# Residue substitutions in a nanobody against a haloacid dehalogenase-like hydrolase

The target is a haloacid dehalogenase-like hydrolase from core chlorophytes, and the chain studied may be one domain of it. The binder is a nanobody, a single antibody domain that meets its target through three loops, CDR1 to CDR3. Both chains are numbered sequentially from their first residue.

Target sequence: MAAVTAAQKRPVLLLDIMDTVVYDPFFKEMPVFFNMSFKELLAAKHPTAWVEFECGEITEEQLLAKFFADGRHVDGAALKQMMVSSYRYLDGMPELLRRLGAAGYPLHACSNYPAWWRLIEDKLAPSQYLAWSFVSCEGPMKGFRKPSREAFEACLRALDVPAAEVVFVDDRAVNVEAAAAAGLDGILFEGAEALEAALRARGLQF

Starting nanobody: QVQLQESGGGLVQPGGSLRLSCAASGTGSSLYDMGWYRQAPGKERELVASINKEFILEYAESVEGRFTISRDNVKNTLYLQMNSLKPEDTAMYYCRDDKTGSWGQGTQVTVSS

Predicted complex (target, then binder):
């Protein structure tokens, strides 16, 4: 009994959400919504408003008022409707998360995302699989964003486990590297099948 | 597989300017999560400037106000405009795809009188 327990890996899973669990419409659908190219949207956007909103520093009303640097009107209801219509789980992720949860692994979100995470929850209910423990706009991680060291330290303080016992999954190599520098076990997300293989290679049973 | 090729480095006097280019080719590159990094002799590689898919621009404190990252989607090219160059900016400069982790070969910038 004891020897088998010592050989098993039972880490806490810390999961990116956008483009790991849920499709992120910000990149492709948002330029189309505004009838702009990526370059045009980047040039017209207020330089800090989205980061301020992601960090919980401004309200949705304030974001919409300054979304564009020139102050042009943004139809916030239509923008949110487009975002909601676009949210979906990435292929294979609900089943993978269900199996991990059934096997008893704690699953926590770690997301650079504003209060609109509630729109994702309302549509897709990721809370059936994971806890929305760490979002940049509120709670223990408020005001910090990946890849900052402070973001991972805030997660570790709240989880209250050794960094080496946390597996962090993210679709961006820069975030995975930052997590590794903070002592977490990082996995670059390349789809649900690849993630499953990477978790099993680490000794997780599920 | 993405391939990244930097150009535009060289020798410049203090106070001068250079514009670095990073041409992307191959599959998997979108130039959406991209960064410029540098490595001075005997030091670790550090972020200089980045742009991501949420349209967020970030700059190292040491270059803020002097360097500007930009991109040209038609040419599939990332740029770093470096103004008011200082001897401490001397380094090998690398382009990186921050999503995939792919690196370019680097281009040398030397700021010396």
């Amino acid at each position: 009994m004891a020897a088998v327990t010592a050989a098993q890996k039972r880490p806490v899973l810390l999961l990116d959400i956008m483009d790991t669990v849920v499709y992120d419409p910000f990149f492709k659908e948002m330029p189309v919504f505004f009838n702009m190219s990526f370059k045009e949207l980047l040039a017209a956007k207020h330089p800090t408003a989205w980061v301020e909103f992601e960090c919980g520093e401004i309200t949705e009303e304030q974001l919409l008022a300054k979304f564009f640097a020139d102050g042009r009107h943004v139809d916030g209801a239509a923008l949110k409707q487009m975002m909601v219509s676009s949210y979906r789980y990435l292929d294979g992720m609900p089943e993978l998360l269900r199996r991990l949860g059934a096997a008893g692994y704690p699953l926590h979100a770690c997301s650079n995302y504003p209060a609109w995470w509630r729109l994702i929850e309302d549509k897709l209910a990721p809370s059936q699989y994971l806890a929305w423990s760490f979002v940049s706009c509120e709670g223990p991680m408020k005001g910090f964003r990946k890849p900052s060291r402070e973001a991972f330290e805030a997660c570790l303080r709240a989880l209250d486990v050794p960094a080496a016992e946390v597996v962090f999954v993210d679709d961006r190599a820069v975030n995975v590297e930052a997590a590794a520098a903070a002592g977490l076990d990082g996995i670059l997300f390349e789809g649900a099948e690849a993630l499953e293989a990477a978790l099993r290679a680490r000794g997780l049973q599920f | 597989q993405v391939q990244l090729q930097e150009s535009g480095g060289g020798l410049v006097q203090p106070g001068g300017s250079l514009r670095l280019s990073c041409a992307a080719s191959g599959t998997g590159s979108s130039l959406y999560d991209m960064g410029w990094y540098r490595q001075a002799p005997g030091k670790e590689r550090e972020l200089v400037a980045s742009i991501n898919k949420e349209f967020i621009l970030e700059y190292a404190e040491s270059v803020e106000g002097r360097f500007t990252i930009s991109r040209d989607n038609v040419k599939n090219t990332l740029y770093l405009q470096m103004n008011s160059l200082k001897p401490e900016d001397t380094a090998m400069y690398y382009c990186r795809d921050d999503k995939t982790g792919s690196w370019g070969q680097g281009t040398q910038v030397t700021v010396s009188s």

Structures and outcomes alike are a prediction model's view of the interface, not laboratory measurements.

## The site and the starting interface

The modelled site combines greasy and charged ground. Target residues Phe26, Phe27, Phe38, Leu41, Leu42, Trp50 and Val51 offer hydrophobic surface. Around them lie acidic residues, Asp19, Asp24, Glu54, Asp171 and Glu177, and two basic ones, Arg145 and Arg172.

In the starting nanobody, CDR2 covers most of the hydrophobic patch. Binder Phe55 rests against Phe26, Phe38, Leu41, Leu42 and Lys45, while Ile51 touches Leu42 and Ile56 touches Trp50 and Val51. Binder Glu58 forms a salt bridge with Arg145. CDR3 runs along the target strand-and-loop region near Ala173, where Asp98 and Lys99 make backbone hydrogen bonds. Each step below changes one or two binder residues and is compared with the template, the best design so far.

## Y32S with R96Y

The first step changes CDR1 and CDR3 together. In the template, binder Tyr32 lies against target Phe27 and Phe38, and binder Arg96 forms a salt bridge with Glu177. Y32S puts a small polar residue in CDR1, and R96Y puts a neutral aromatic one in CDR3.

The pair is predicted to diminish binding severely, and the template is kept. Neither new side chain is placed with confidence. The likely cause is the loss of an aromatic contact, of a charge opposite Glu177, or of both; the pair cannot separate them.

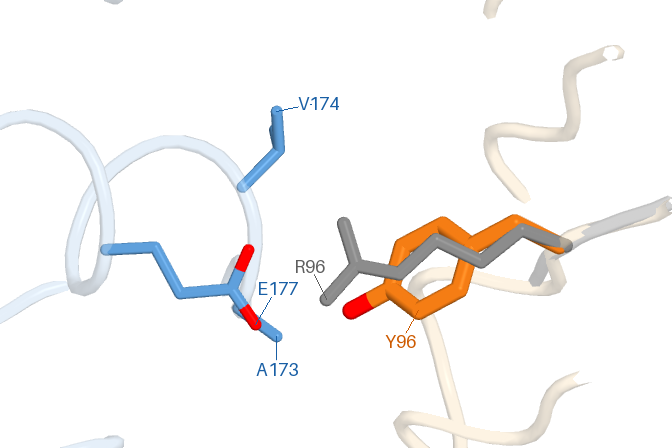
Close-up of R96Y laid onto the earlier design's pose, with the old side chain in gray, the new one in orange and target residues Ala173, Val174 and Glu177 in blue. These views use one predicted model apiece and draw its polar contacts as dashes; the description keeps to bonds found in a majority of the models.

## F55I

Binder Phe55 sits in CDR2, surrounded by target Phe26, Phe38, Leu41, Leu42 and Lys45. F55I keeps the side chain hydrophobic but replaces the aromatic ring with a smaller, branched chain.

The substitution is computed to be unfavorable, though less drastically than the previous step, and the template stands. The contacts of Ile55 cannot be read reliably. Presumably the smaller side chain fills this broad hydrophobic patch less well.

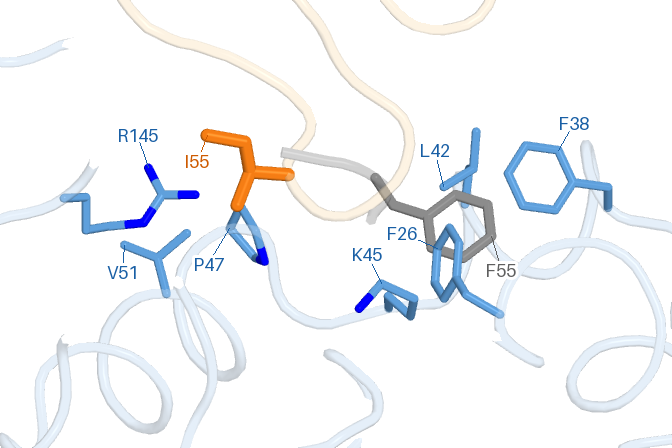
Close-up of F55I with target residues Phe26, Phe38, Leu42, Lys45, Pro47, Val51 and Arg145.

## R96N with K99R

This step changes two basic residues of CDR3. Binder Arg96 pairs with target Glu177; binder Lys99 forms a salt bridge with Asp171 and a backbone-to-backbone hydrogen bond with Ala173. R96N removes a positive charge, whereas K99R retains one on a larger side chain.

Together they are predicted to be strongly deleterious, so neither is carried forward. The model gives no dependable position for either residue. Losing the charge opposite Glu177 may contribute, but the share due to K99R remains unknown.

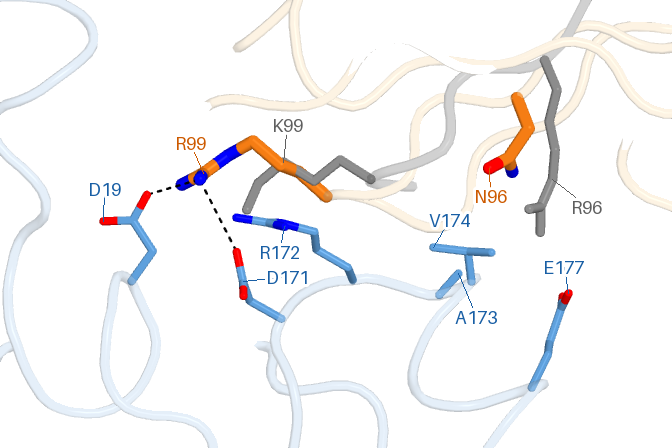
Close-up of K99R and R96N with target residues Asp19, Asp171, Arg172, Ala173, Val174 and Glu177.

## Y32F

Here CDR1 residue Tyr32 changes alone. It rests on target Phe27 and Phe38, and Y32F preserves the aromatic ring while removing the hydroxyl group.

Binding is predicted to be greatly diminished, and Tyr32 stays in the template. No trustworthy contacts emerge for Phe32. The listed contacts of Tyr32 are all packing contacts, which a phenylalanine might be expected to keep, so they do not explain the size of the loss.

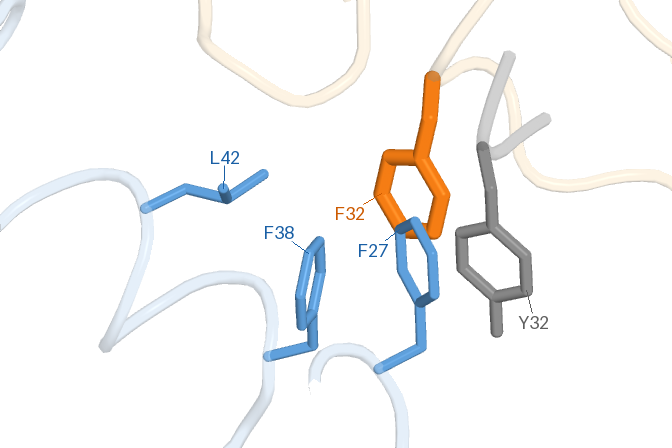
Close-up of Y32F with target residues Phe27, Phe38 and Leu42.

## S29F

Binder Ser29 is in CDR1 but has no steady contact with the target. S29F exchanges a small polar side chain for a large aromatic one.

The substitution is predicted to boost binding, and Phe29 enters the template. The new residue still makes no steady target contact. Elsewhere, binder Ile51 gains a contact with Phe38 alongside its existing one with Leu42. An indirect effect is possible, but the contacts do not establish how Phe29 would produce it.

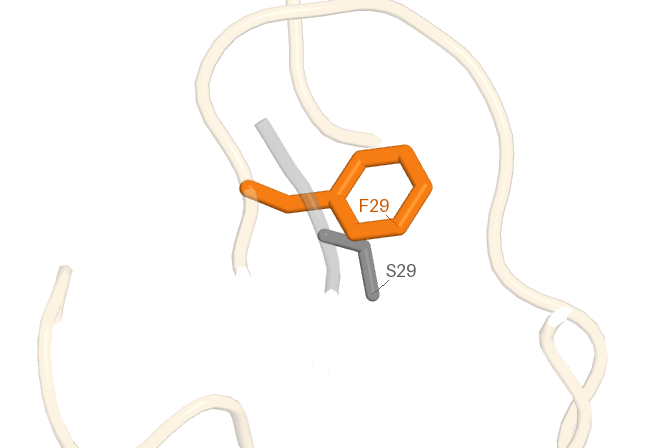
Close-up of S29F, with no target residue close enough to be drawn.

## K53R

Binder Lys53, in CDR2, reaches an acidic part of the site. It forms salt bridges with target Asp19 and Asp24 and lies against Asp24, Phe27 and Arg172, the last of which carries the same charge. K53R keeps the positive charge but enlarges the group that bears it.

In this template, the substitution is computed to be highly unfavorable, and Lys53 is retained. Arg53 has no well-defined placement. Since the charge is unchanged, the larger side chain may fit poorly in these surroundings, perhaps near the basic Arg172.

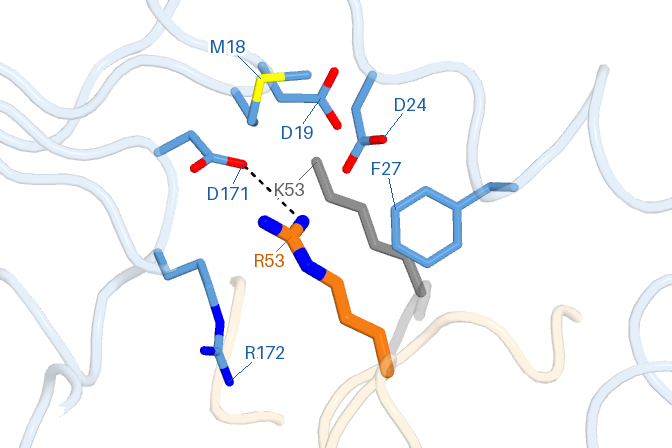
Close-up of K53R with target residues Met18, Asp19, Asp24, Phe27, Asp171 and Arg172.

## K99L

Binder Lys99 returns, now as a single change. In CDR3 it bridges to target Asp171 and shares a backbone-to-backbone hydrogen bond with Ala173. K99L substitutes a neutral, hydrophobic side chain.

The change is predicted to be severely deleterious, leaving the template as it was. The modelled interface around Leu99 is too uncertain to interpret. A plausible reason is that leucine cannot supply the positive charge that faces Asp171.

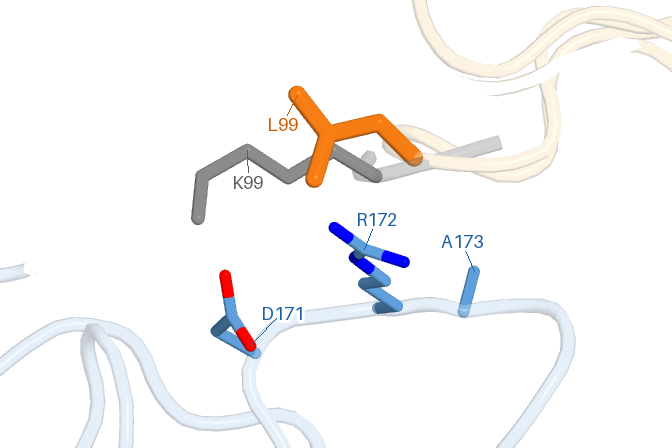
Close-up of K99L with target residues Asp171, Arg172 and Ala173.

## E54R

Binder Glu54 occupies a mixed position in CDR2. It forms a salt bridge with target Arg172 and touches Phe26 and Trp50, yet it also lies near two residues of its own charge, target Asp24 and Glu54. E54R reverses the charge of the binder residue.

This is predicted to be beneficial, and Arg54 becomes part of the template. The new side chain forms salt bridges with Asp24 and the target's Glu54, hydrogen-bonds to the backbone of Asn112, and packs against Phe26 and Tyr113. The bridge to Arg172 is given up. Replacing two like-charge encounters with attractive ones probably accounts for much of the gain.

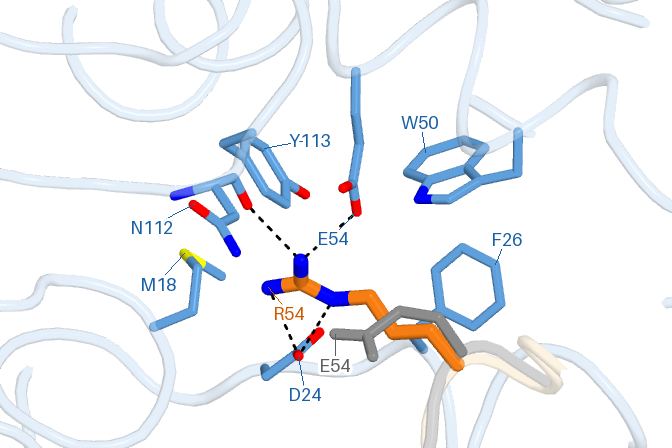
Close-up of E54R with target residues Met18, Asp24, Phe26, Trp50, Glu54, Asn112 and Tyr113.

## Y32R with K53R

This step pairs a CDR1 change with one in CDR2. In the current template, binder Tyr32 rests on target Phe27. Binder Lys53 has salt bridges with Asp19 and Asp171 and packs on Asp24 and Phe27. Y32R introduces a long basic side chain; K53R is the same exchange seen earlier, now beside Arg54 and with residue 32 changed as well.

The combination is predicted to boost binding, and both arginines are carried forward. Arg32 bridges to Asp19 while still packing on Phe27. Arg53 bridges to Asp19, Asp24 and Asp171, hydrogen-bonds to the backbone of Met18, and packs on Asp19 and Phe27. Framework contacts also shift: Arg71 moves from Phe38 to Phe27, Asn73 gains Phe38, and Ile51 loses it. Added positive charge among these aspartates is a reasonable explanation. The step does not show which arginine matters more, or whether Arg32 or the earlier Arg54 makes Arg53 acceptable.

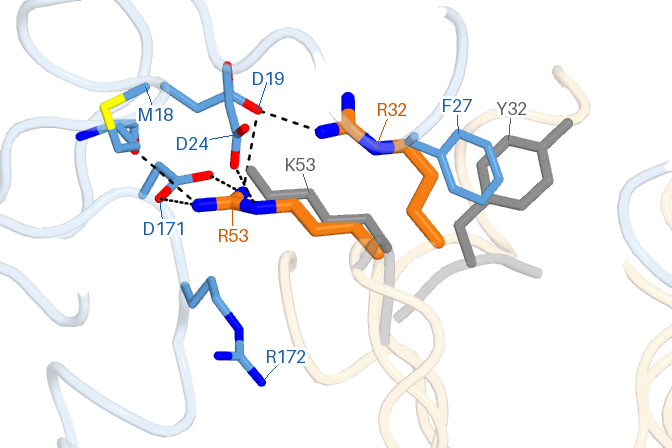
Close-up of K53R and Y32R with target residues Met18, Asp19, Asp24, Phe27, Asp171 and Arg172.

## K99N

In the updated template, the side chain of binder Lys99 also hydrogen-bonds to the backbone of target Asp171, in addition to its salt bridge there and its backbone link to Ala173. K99N keeps a polar group in CDR3 but shortens the side chain and removes its charge.

Binding is predicted to fall sharply, and Lys99 remains. Asn99 is not confidently positioned. Polarity alone appears insufficient here, which fits a need for positive charge opposite Asp171.

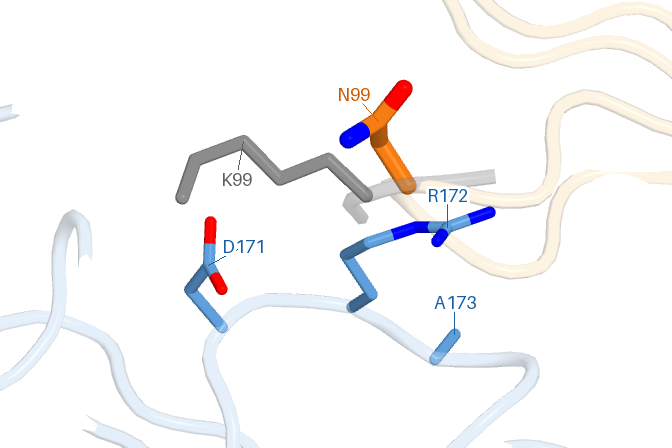
Close-up of K99N with target residues Asp171, Arg172 and Ala173.

## R53Y with R54H

Two neighboring CDR2 arginines change at once. Binder Arg53 engages Asp19, Asp24 and Asp171 and reaches the backbone of Met18. Binder Arg54 bridges to Asp24 and target Glu54, packs on Phe26, Trp50 and Tyr113, and hydrogen-bonds to the backbone of Asn112. R53Y brings in a neutral aromatic residue, and R54H a smaller ring that is at most weakly basic.

The pair is computed to be very unfavorable, so both arginines stay. No clear arrangement is obtained for Tyr53 or His54. Weakened charge pairing with the acidic residues is the probable reason, though the two contributions cannot be divided.

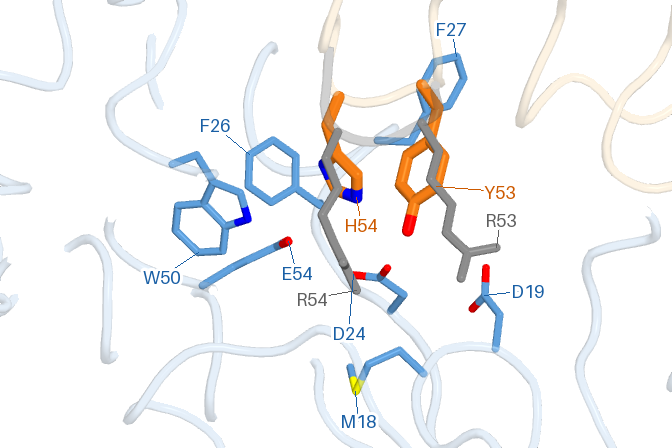
Close-up of R54H and R53Y laid onto the earlier design's pose, with target residues Met18, Asp19, Asp24, Phe26, Phe27, Trp50 and Glu54.

## R53L with R54S

The same two CDR2 positions, with the same acidic partners on the target, now receive uncharged residues. R53L is hydrophobic, and R54S is small and polar.

Once more the outcome is predicted to be strongly deleterious, and the template does not change. The model leaves the contacts of both replacements unresolved. Neither can form the salt bridges of the arginine it replaces, which probably contributes to the loss, again without separating the positions.

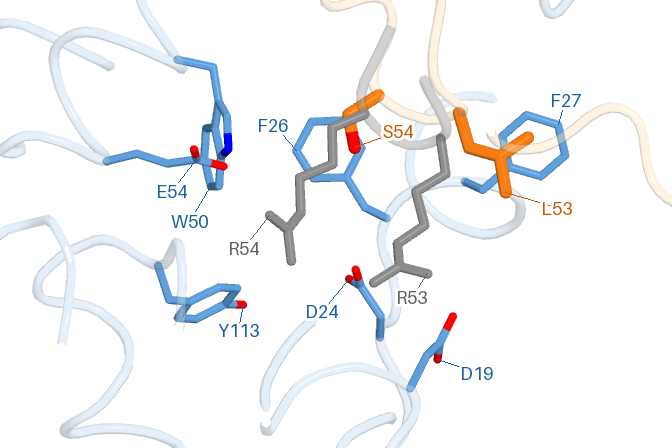
Close-up of R53L and R54S laid onto the earlier design's pose, with target residues Asp19, Asp24, Phe26, Phe27, Trp50, Glu54 and Tyr113.

## R96L

Binder Arg96, near the start of CDR3, forms its salt bridge with target Glu177. R96L tests this position alone, with a hydrophobic side chain that has no charge.

The substitution is predicted to diminish binding severely, and Arg96 is kept. Leu96 yields no contacts that can be relied on. Loss of the charge pair with Glu177 is the simplest explanation, and it is consistent with the two earlier combinations that also removed this arginine.

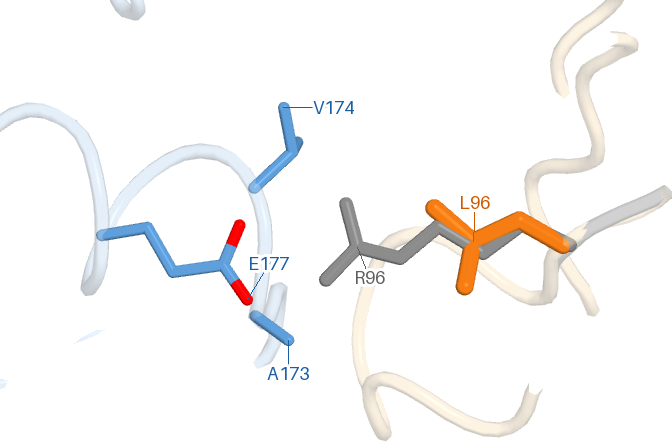
Close-up of R96L laid onto the earlier design's pose, with target residues Ala173, Val174 and Glu177.

## D33Q

Binder Asp33, in CDR1, packs against target Arg172 and forms a salt bridge with it. D33Q retains polarity but substitutes a longer, neutral side chain.

The change is computed to be profoundly unfavorable, and Asp33 remains in place. Gln33 is left without a confident set of contacts. Glutamine cannot replace the negative charge that pairs with Arg172, a likely source of the loss.

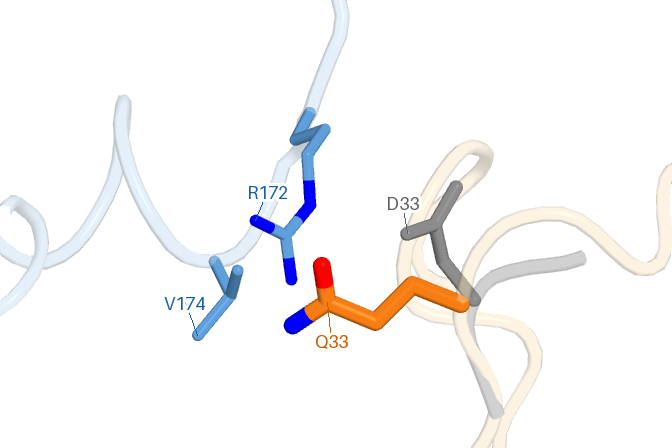
Close-up of D33Q laid onto the earlier design's pose, with target residues Arg172 and Val174.

## K99D

Binder Lys99 is again the subject, with its salt bridge and side-chain hydrogen bond to target Asp171 and its backbone link to Ala173. K99D reverses the charge at this CDR3 position.

It is predicted to be severely deleterious, and the lysine stays. The placement of Asp99 is unreliable. Two negative charges would now face one another, so repulsion from Asp171 is a natural inference.

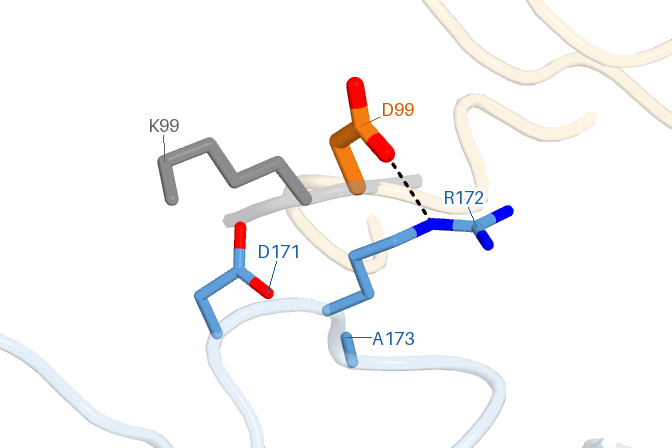
Close-up of K99D with target residues Asp171, Arg172 and Ala173.

## D98W

Binder Asp98 sits in CDR3, where it forms backbone-to-backbone hydrogen bonds with target Ala173 and Val174 and packs on Val174. D98W replaces a small acidic side chain with a large aromatic one.

Binding is predicted to be greatly diminished, and Asp98 is retained. Trp98 nevertheless keeps the same backbone hydrogen bonds and the same packing on Val174. The contacts therefore do not explain the loss.

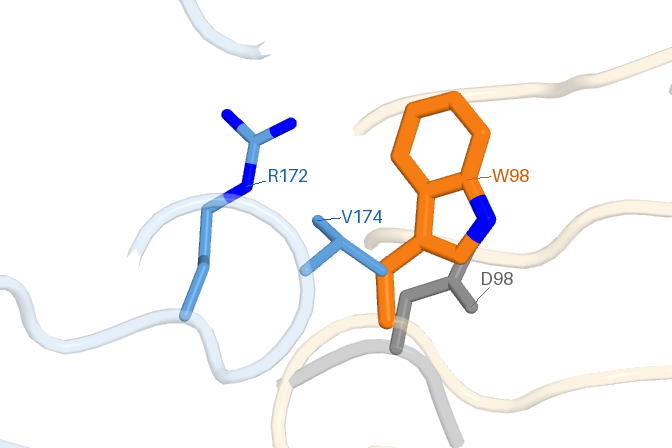
Close-up of D98W with target residues Arg172 and Val174.

## The resulting design

The best design is the template that carries S29F, Y32R, K53R and E54R. It is predicted to bind far better than the starting nanobody, with a confidently modelled interface.

Final nanobody: QVQLQESGGGLVQPGGSLRLSCAASGTGFSLRDMGWYRQAPGKERELVASINRRFILEYAESVEGRFTISRDNVKNTLYLQMNSLKPEDTAMYYCRDDKTGSWGQGTQVTVSS

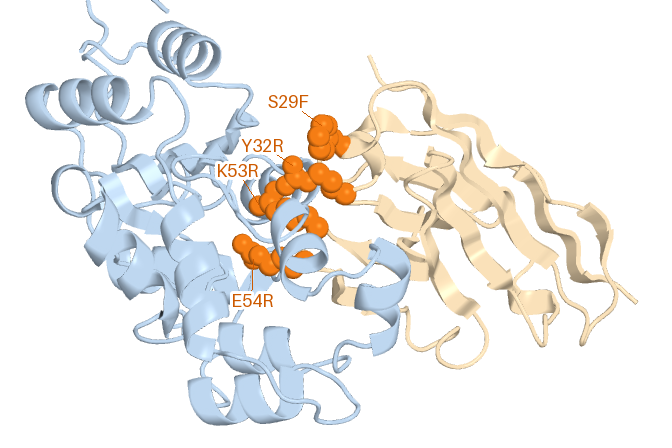
The whole final complex, with the target in pale blue, the binder in pale orange and the side chains that differ from the start as orange spheres.

## What this target wants from a binder

The predictions favor a binder that matches charge closely around a hydrophobic center. In CDR2, position 55 calls for a large aromatic side chain: Phe55 spans the patch formed by Phe26, Phe27, Pro31, Phe38, Leu41 and Leu42, and isoleucine is a poorer substitute.

Positive charge is favored beside the target's acidic residues. Arginine at position 54 suits Asp24 and Glu54, as the single exchange from glutamate shows. Arginines at 32 and 53 are favorable together with Arg54 present, but K53R alone fails in an earlier template, so its value depends on context. In CDR3, Arg96 opposite Glu177 and Lys99 opposite Asp171 are best preserved. Neutral replacements fail at both positions, as does an acidic one at 99; arginine at 99 is untested on its own. Asp33 supplies the opposite charge, facing Arg172.

The predictions advise against removing or reversing these charges, and against a bulky aromatic residue at position 98, even though its contacts look intact. Two results remain without a clear explanation: the harm from Y32F and the benefit of S29F, which touches nothing on the target. They are reminders that a list of contacts does not capture everything behind a predicted outcome.